Engineer: The target is ketohydroxyglutarate aldolase from Cyanophyceae, possibly just one domain of it: MAKVNLTVSVADSHLDRILDVAEGLRAAGLQVQQIMDAIGVIIGTCEAEQVGALSQVAGVAHIEKAQGFQLQPPDSPIQ

The starting design is an 86-residue minibinder: SNGERRKIIVDLKELREASPILYRKSRKFLDRLKKELIKKGIIRGEEAELGPNYFWVTVSEDDFERVLNTLIRALGYIAAVTIRVQ

Predicted starting complex, target first:
């Protein structure tokens, strides 16, 4: 029951279909937290056992464990 | 207008150390943004620089909010990225 936080890079060939890649990842067990379409990255969590299946989803280039990654809300303009 | 220009600085140093994937994808985005801004005539080539640990751009007051918001939408969720304005 161990959850892992993942950063998933989307292959250049699928950047224009990043929502389709996200749906494939959800079907393979990823809880999608953020889709960063401008940079081609999907952030999420899954059970540790499911990571192998995620790497085989069409449009996935690389996956890394998100040890140092933190999301922050960009809700205010910078002065 | 060609009056005042504002500078936006994106600090990538912490991101480079924390996440190779986010770092590389952020740099690819910043390279594309620089090229697009030049193509649209919003900046000249010497008005932006993408280095290993940073990106900066200077833009006219008329374009400042749009360019800043583009950077925030793309990179603002990443805690290891700092966006500063001058």
């Amino acid at each position: 029951m161990a959850k892992v936080n993942l950063t998933v890079s989307v292959a250049d060939s699928h950047l224009d279909r990043i929502l389709d890649v996200a749906e494939g990842l959800r079907a393979a067990g990823l809880q999608v937290q953020q889709i960063m379409d401008a940079i081609g990255v999907i952030i999420g969590t899954c059970e540790a056992e499911q990571v192998g299946a995620l790497s085989q989803v069409a449009g996935v280039a690389h996956i890394e464990k998100a040890q140092g990654f933190q999301l922050q809300p960009p809700d205010s303009p910078i002065q | 207008s060609n009056g005042e220009r504002r500078k936006i600085i994106v600090d990538l140093k912490e991101l480079r150390e924390a996440s190779p994937i986010l770092y590389r994808k952020s740099r690819k985005f910043l390279d594309r943004l620089k090229k697009e801004l030049i193509k649209k005539g919003i900046i000249r080539g010497e008005e932006a620089e993408l280095g290993p640990n940073y990106f900066w751009v200077t833009v006219s007051e008329d374009d400042f909010e749009r360019v800043l918001n583009t950077l925030i939408r793309a990179l603002g969720y990443i805690a290891a990225v700092t966006i500063r304005v001058q």

Where do they meet?

Analyst: The binder's second helix lies across target strand residues T7, S9, V41 and H62 to E64, and the loop carrying A38 and I39. A binder loop, residues 76 to 79, runs along target Q70 to Q72 and reaches Q34, M36 and F69. All structures and outcomes here are computed, with each change judged from a predicted interface rather than measured.

Engineer: Call the best design so far the baseline. What does the first round, K25Y/A79H, do to it?

Analyst: Binder K25 rests on target S9, I39 and V41 and hydrogen-bonds to the V10 backbone, while A79 pairs backbones with target Q70. The pair is predicted to diminish binding. H79 keeps its contacts and Y25 keeps the packing, but the V10 bond disappears, which may explain the loss.

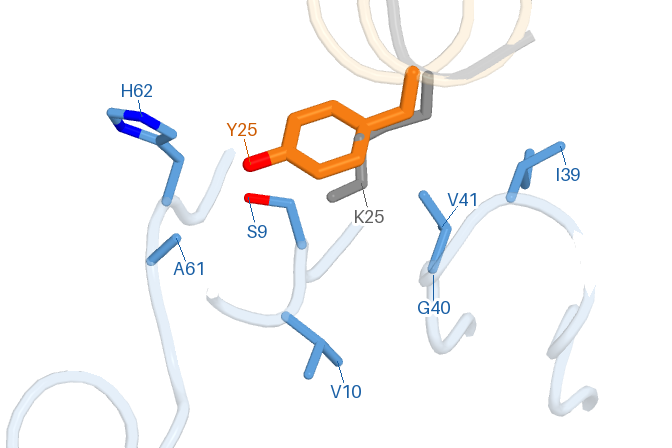
K25Y near target S9, V10, I39 and V41, with the old side chain gray, the new one orange and target residues blue. The close-ups each come from a single predicted structure, whose polar contacts are dashed; the discussion ignores those that don't recur across predictions.

Engineer: What about R32L/I78W?

Analyst: Binder R32 hydrogen-bonds to the target's A38 backbone; binder I78 sits against M36 and F69 and bonds through its backbone to Q72. The modelled interface deteriorates. Neither replacement holds a contact, and the binder shifts, losing further bonds to Q72. Tryptophan may be too bulky, though leucine also removes a hydrogen bond.

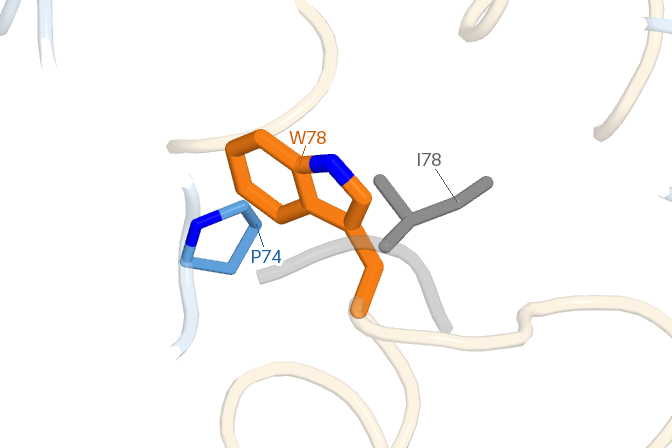
I78W near target P74, with the old binder overlaid on the new pose.

Engineer: And A79V, at the alanine that pairs with target Q70?

Analyst: Predicted affinity is essentially unchanged, so alanine stays. Valine preserves the backbone bond and also touches target L71 and Q72, while binder G76 loses its bond to Q72. The backbone may matter more than the side chain here.

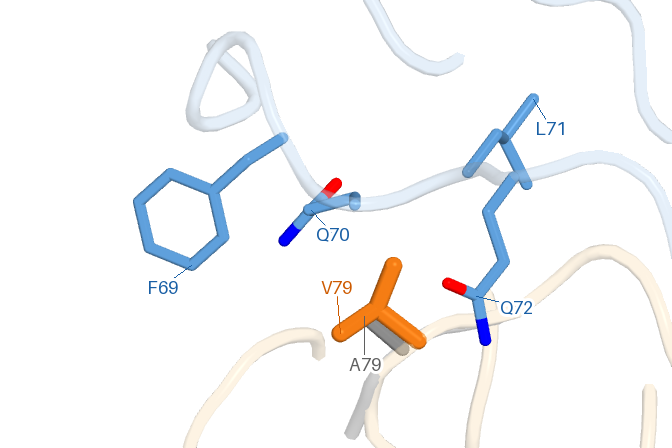
A79V beside target Q70, L71 and Q72.

Engineer: Binder F29 leans on target A38 and I39. How does F29Y fare?

Analyst: It is computed to be neutral and is not kept. Tyrosine covers the same residues, its hydroxyl finding no evident partner.

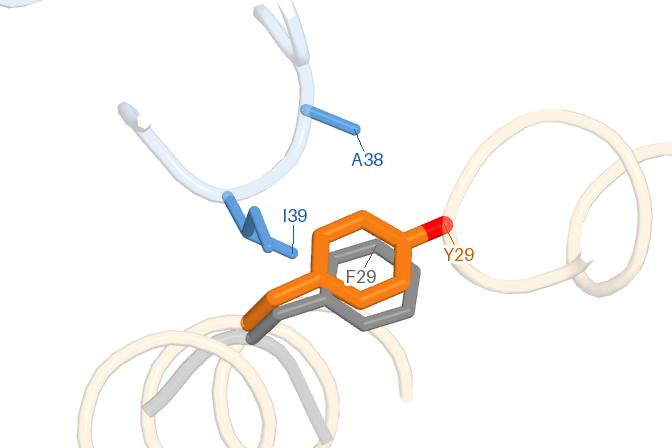
F29Y beside target A38 and I39.

Engineer: What happens with P20T/S26K?

Analyst: Binder P20 only grazes target E64, as S26 does I39. Predicted affinity falls sharply, and the binder can no longer be placed reliably. Such light contacts do not explain so large an effect.

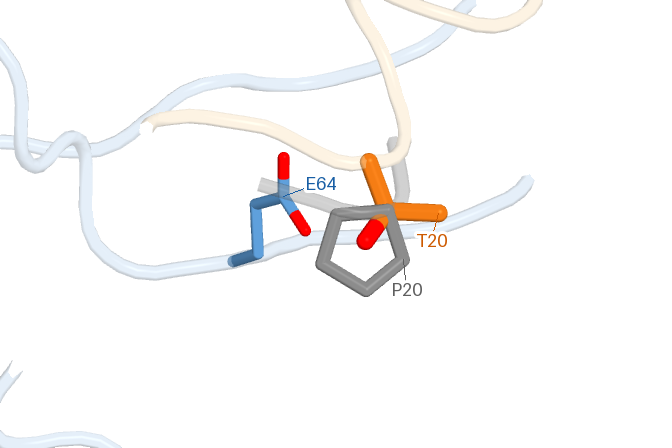
P20T with target E64.

Engineer: And K28M/R84Y?

Analyst: Binder K28 brushes target D12, and R84 brushes target I78. The combination is computed to be unfavorable. M28 remains marginally in contact with D12, while Y84 settles against target Q79. Removing a positive charge near an aspartate could be the cost, but neither substitution is isolated.

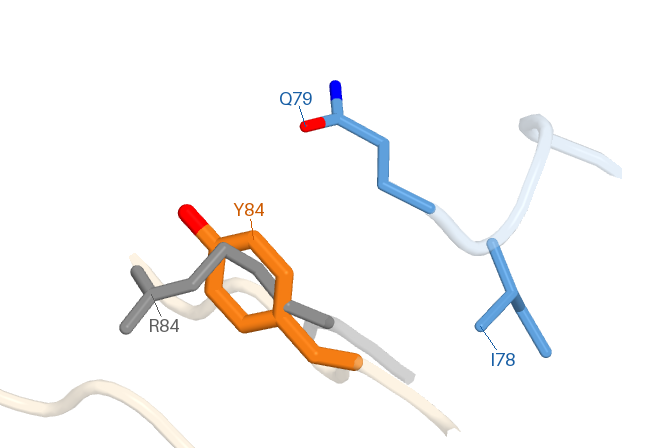
R84Y near target I78 and Q79.

Engineer: How about S26I/I78V?

Analyst: Binder S26 skims target I39, and binder I78 contacts M36, F69 and Q72. The modelled interface deteriorates severely, leaving no dependable pose. Either added bulk at 26 or a shorter hydrophobic side chain at 78 could be responsible.

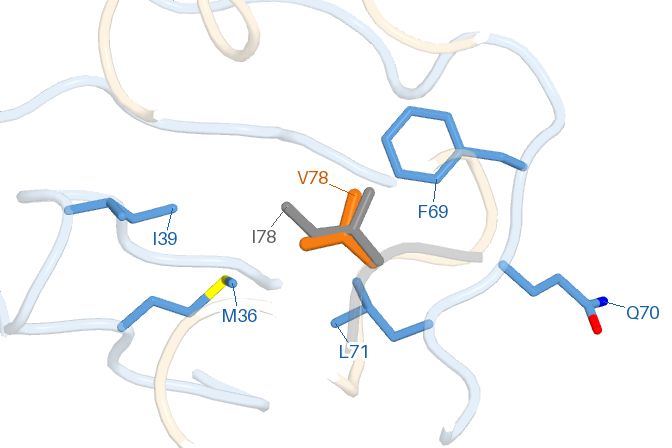
I78V with target M36, I39 and F69.

Engineer: Binder L22 nestles against target T7, V41 and F69. What does L22D do?

Analyst: It is predicted to diminish binding greatly, and no clear arrangement emerges. Aspartate probably pays heavily for burying its charge against this largely nonpolar patch.

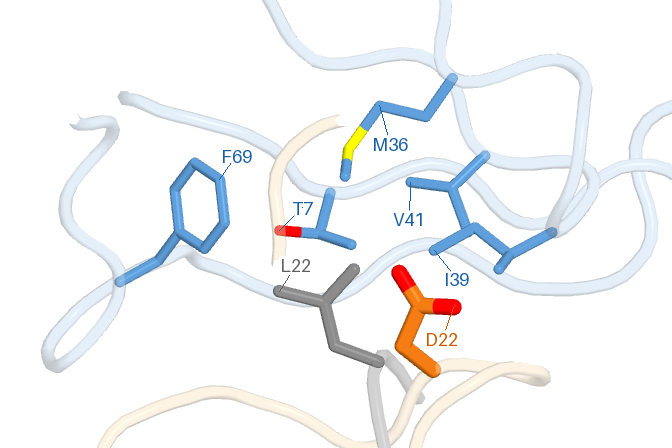
L22D overlaid on the earlier pose, near target T7, V41 and F69.

Engineer: What about Y77R?

Analyst: Binder Y77 lies against target Q34 and P74 and pairs backbones with Q72. Predicted affinity rises, and Y77R enters the baseline. Arginine retains the pairing and the P74 contact while adding hydrogen bonds to Q34 and the Q72 backbone. Its long, donor-rich side chain seems to suit these polar groups better than a ring does.

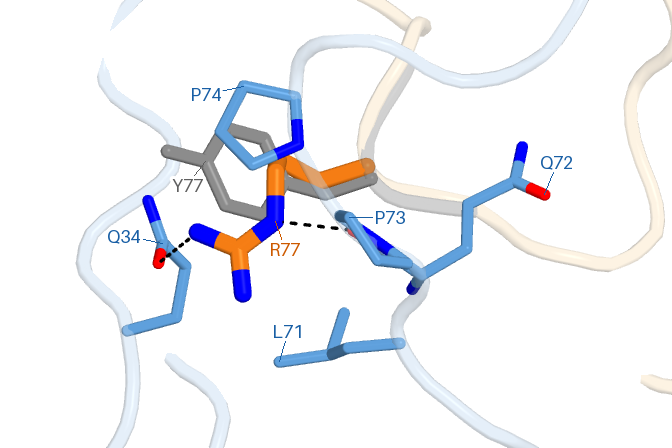
Y77R among target Q34, Q72 and P74.

Engineer: With R77 in place, what comes of I78Q/V81S?

Analyst: Binder I78 still covers target M36 and F69, while V81 just reaches Q72. This round is computed to be unfavorable. Q78 only skims target Q34 and M36, S81 has no lasting contact, and binder R77 loses its bonds to Q72. Hydrophobic side chains may hold this loop in position for hydrogen bonding.

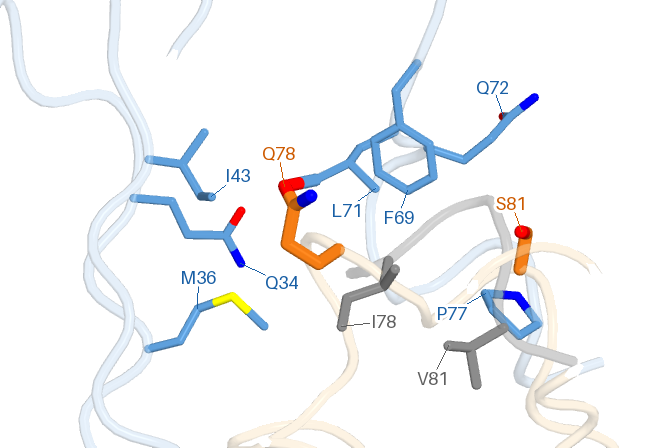
I78Q/V81S near target Q34, M36, F69 and Q72.

Engineer: And F29Y on this baseline, where phenylalanine still meets target A38 and I39?

Analyst: The modelled interface holds about level, so F29 remains. Both rings make the same contacts, again suggesting that the hydroxyl adds little.

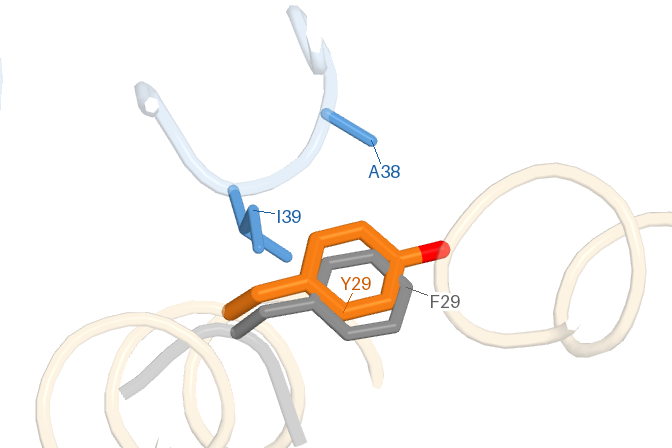
F29Y against target A38 and I39.

Engineer: What does K25R/L75M do?

Analyst: In this baseline, binder K25 touches target S9, I39, G40 and V41, bonds to the V10 backbone and forms a salt bridge with D12. Binder L75 grazes I39. The pair is predicted to boost binding, and both are carried forward. R25 gives up the salt bridge but bonds to the backbones of both V10 and G40, still lying on I39 and V41. M75 makes no stable contact. Elsewhere, binder A79 gains target L71 and V81 gains a backbone bond to Q72, while binder L22 and I78 leave F69. Arginine's bridging is a plausible cause, though its share is not isolated.

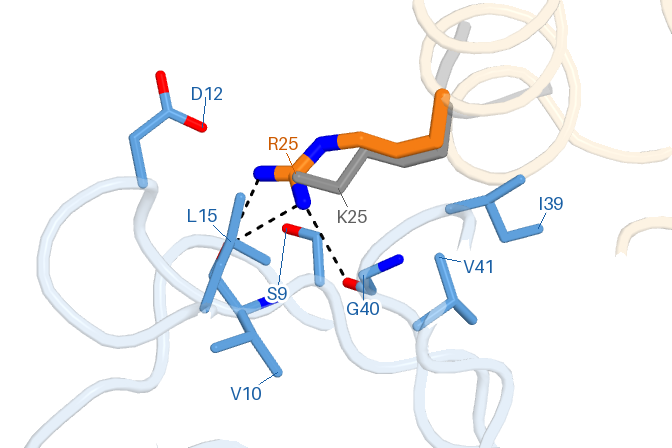
K25R among target V10, D12, I39, G40 and V41.

Engineer: And P20K/W56L?

Analyst: Binder P20 lightly touches target E64, and W56, in the third strand, has no steady partner on the target. The modelled interface improves, so both join the baseline. The K20 backbone now bonds to E64, replacing a bond from binder I21, and L56 stays out of contact. Proline lacks a backbone NH, so supplying one may help, but an indirect effect of W56L is also possible.

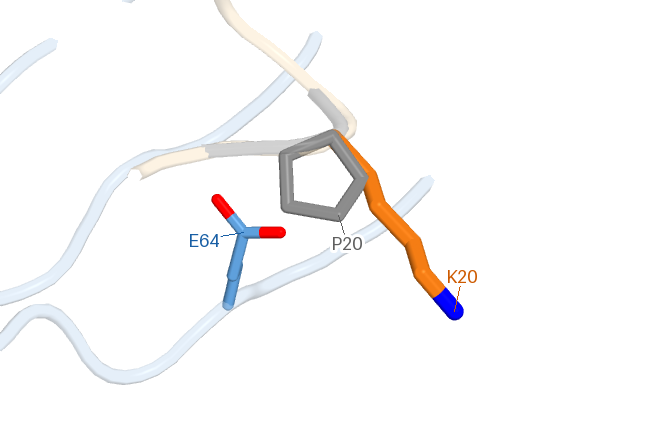
P20K beside target E64.

Engineer: How does K28Q/I83N turn out?

Analyst: Binder K28 now forms a salt bridge with target D12, and I83, in the fourth strand, pairs backbones with target Q79. Predicted affinity falls. Both interactions vanish, and binder A79 lets go of target Q70 and L71. Glutamine lacks the charge, and asparagine may unsettle the strand and the loop before it.

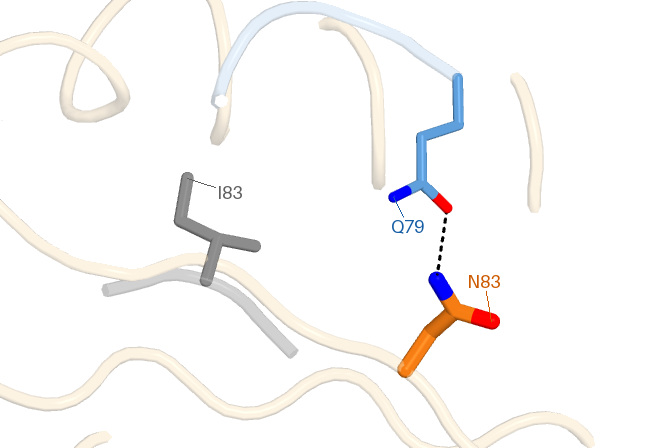
I83N near target Q79, with the old binder overlaid on the new pose.

Engineer: Binder R25 links the target's V10 and G40 backbones and lies on I39 and V41. What about R25Y?

Analyst: That substitution is predicted to diminish binding. Tyrosine touches target S9 and V41 and hydrogen-bonds to S9, which apparently does not make up for the lost backbone bonds.

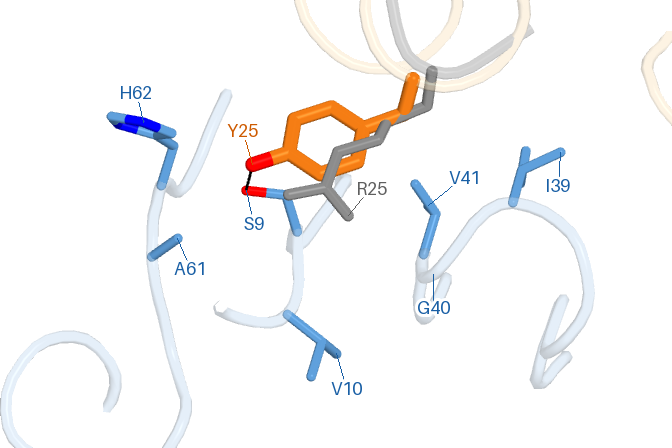
R25Y among target S9, V10, G40 and V41.

Engineer: And I21R?

Analyst: Binder I21 spans target T7, S9, H62, I63 and E64. Predicted affinity falls steeply. The binder adopts a different pose, with R21 only brushing target V10, A11, D12 and A61. A long, charged side chain probably cannot fit where isoleucine lies against the strands.

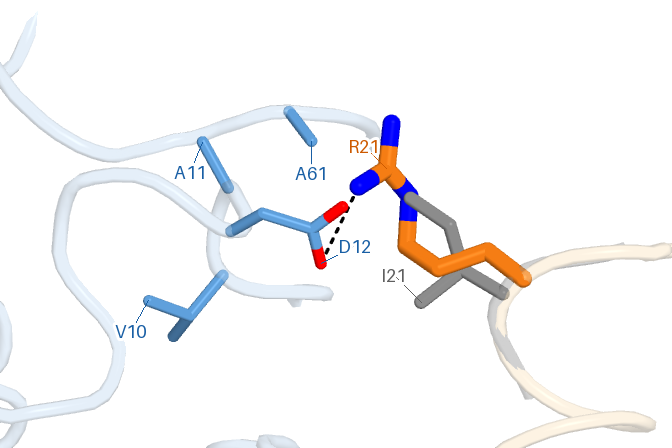
I21R near target V10, A11, D12 and A61, with the old binder overlaid on the new pose.

Engineer: What about I21N/I78Y?

Analyst: Binder I21 occupies that same patch, while binder I78 contacts target M36 and bonds to Q72. The result is computed to be strongly unfavorable. N21 hydrogen-bonds to target T7, S9 and E64, Y78 lies on F69 and L71 instead of M36, and binder R77 loses bonds to Q34 and the Q72 backbone. The new polar contacts seem a poor trade for the isoleucines' packing, though either substitution could dominate.

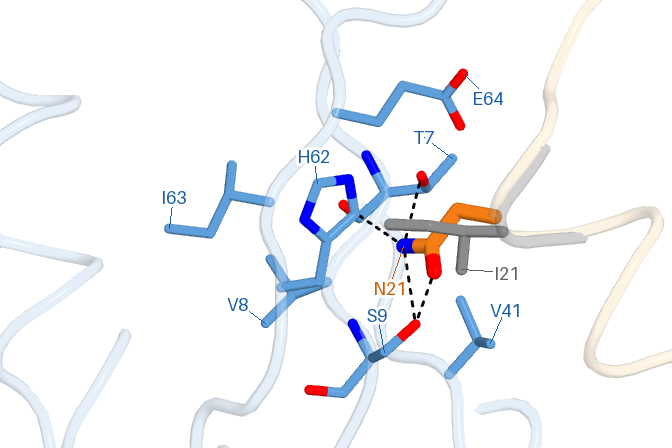
I21N among target T7, S9, H62 and E64.

Engineer: R25V/K28A changes the residues that bond to target V10, G40 and D12. What follows?

Analyst: The modelled interface deteriorates drastically, and the binder's placement becomes uncertain. Neither short, nonpolar side chain can supply those interactions, and losing them together likely releases this part of the helix.

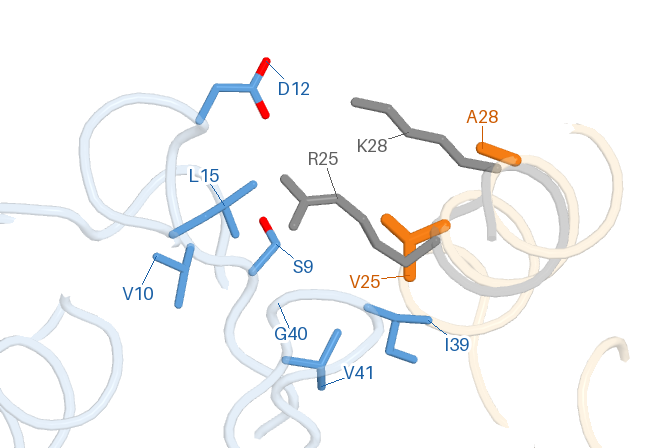
R25V/K28A with target V10, D12, I39 and G40.

Engineer: And R25L alone, replacing the arginine that meets target V10, I39, G40 and V41?

Analyst: Predicted affinity falls. Leucine retains only the V41 contact, and binder I21 slips off target S9. As with tyrosine, packing appears insufficient without a donor reaching the target backbone.

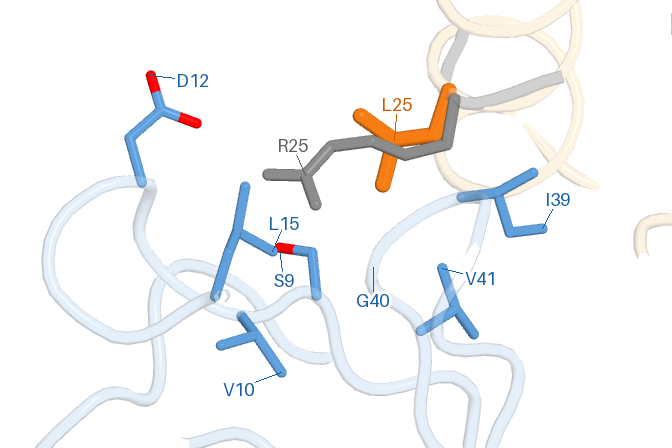
R25L among target S9, V10, G40 and V41.

Engineer: Which design comes out best overall?

Analyst: The one carrying P20K/K25R/W56L/L75M/Y77R, with a confidently modelled interface and far better predicted binding than the start: SNGERRKIIVDLKELREASKILYRRSRKFLDRLKKELIKKGIIRGEEAELGPNYFLVTVSEDDFERVLNTLIRAMGRIAAVTIRVQ

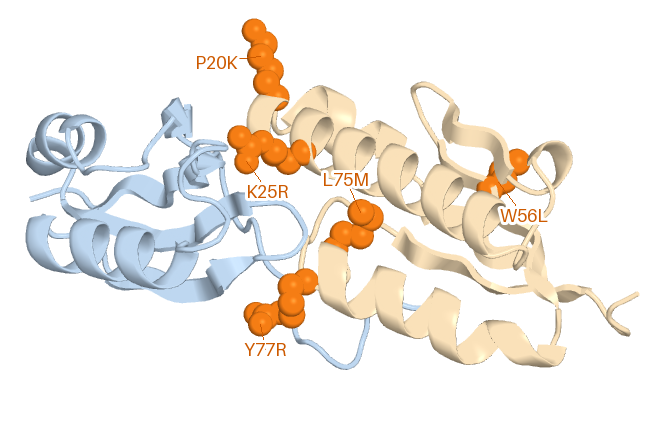
The final complex, with the target pale blue, the binder pale orange and side chains that differ from the start as orange spheres.

Engineer: So what does this target want from a binder?

Analyst: The predictions favor a helix with hydrophobic anchors: I21 on target T7, S9 and H62 to E64, L22 on T7, V41 and I43, and phenylalanine or tyrosine at 29 on A38 and I39. Around these they favor polar links: arginine at 25 to the target's V10 and G40 backbones, K28 to D12, R32 to the A38 backbone, and S19 and the backbone of residue 20 to E64.

In the binder's loop, they favor arginine at 77 reaching target Q34 and Q72, the only gain traced to a single substitution, and isoleucine at 78 on M36. Backbone bonds run from binder residues 77 to 83 to target Q70, Q72 and Q79, with alanine or valine serving equally at binder position 79. Binder L68, I72 and V85 surround the target's I78.

They disfavor arginine at 21, aspartate at 22, and side chains at 25 that miss the target backbone. On weaker evidence, from paired substitutions only, they also argue against replacing binder S26 or I78, or removing the positive charge at 28.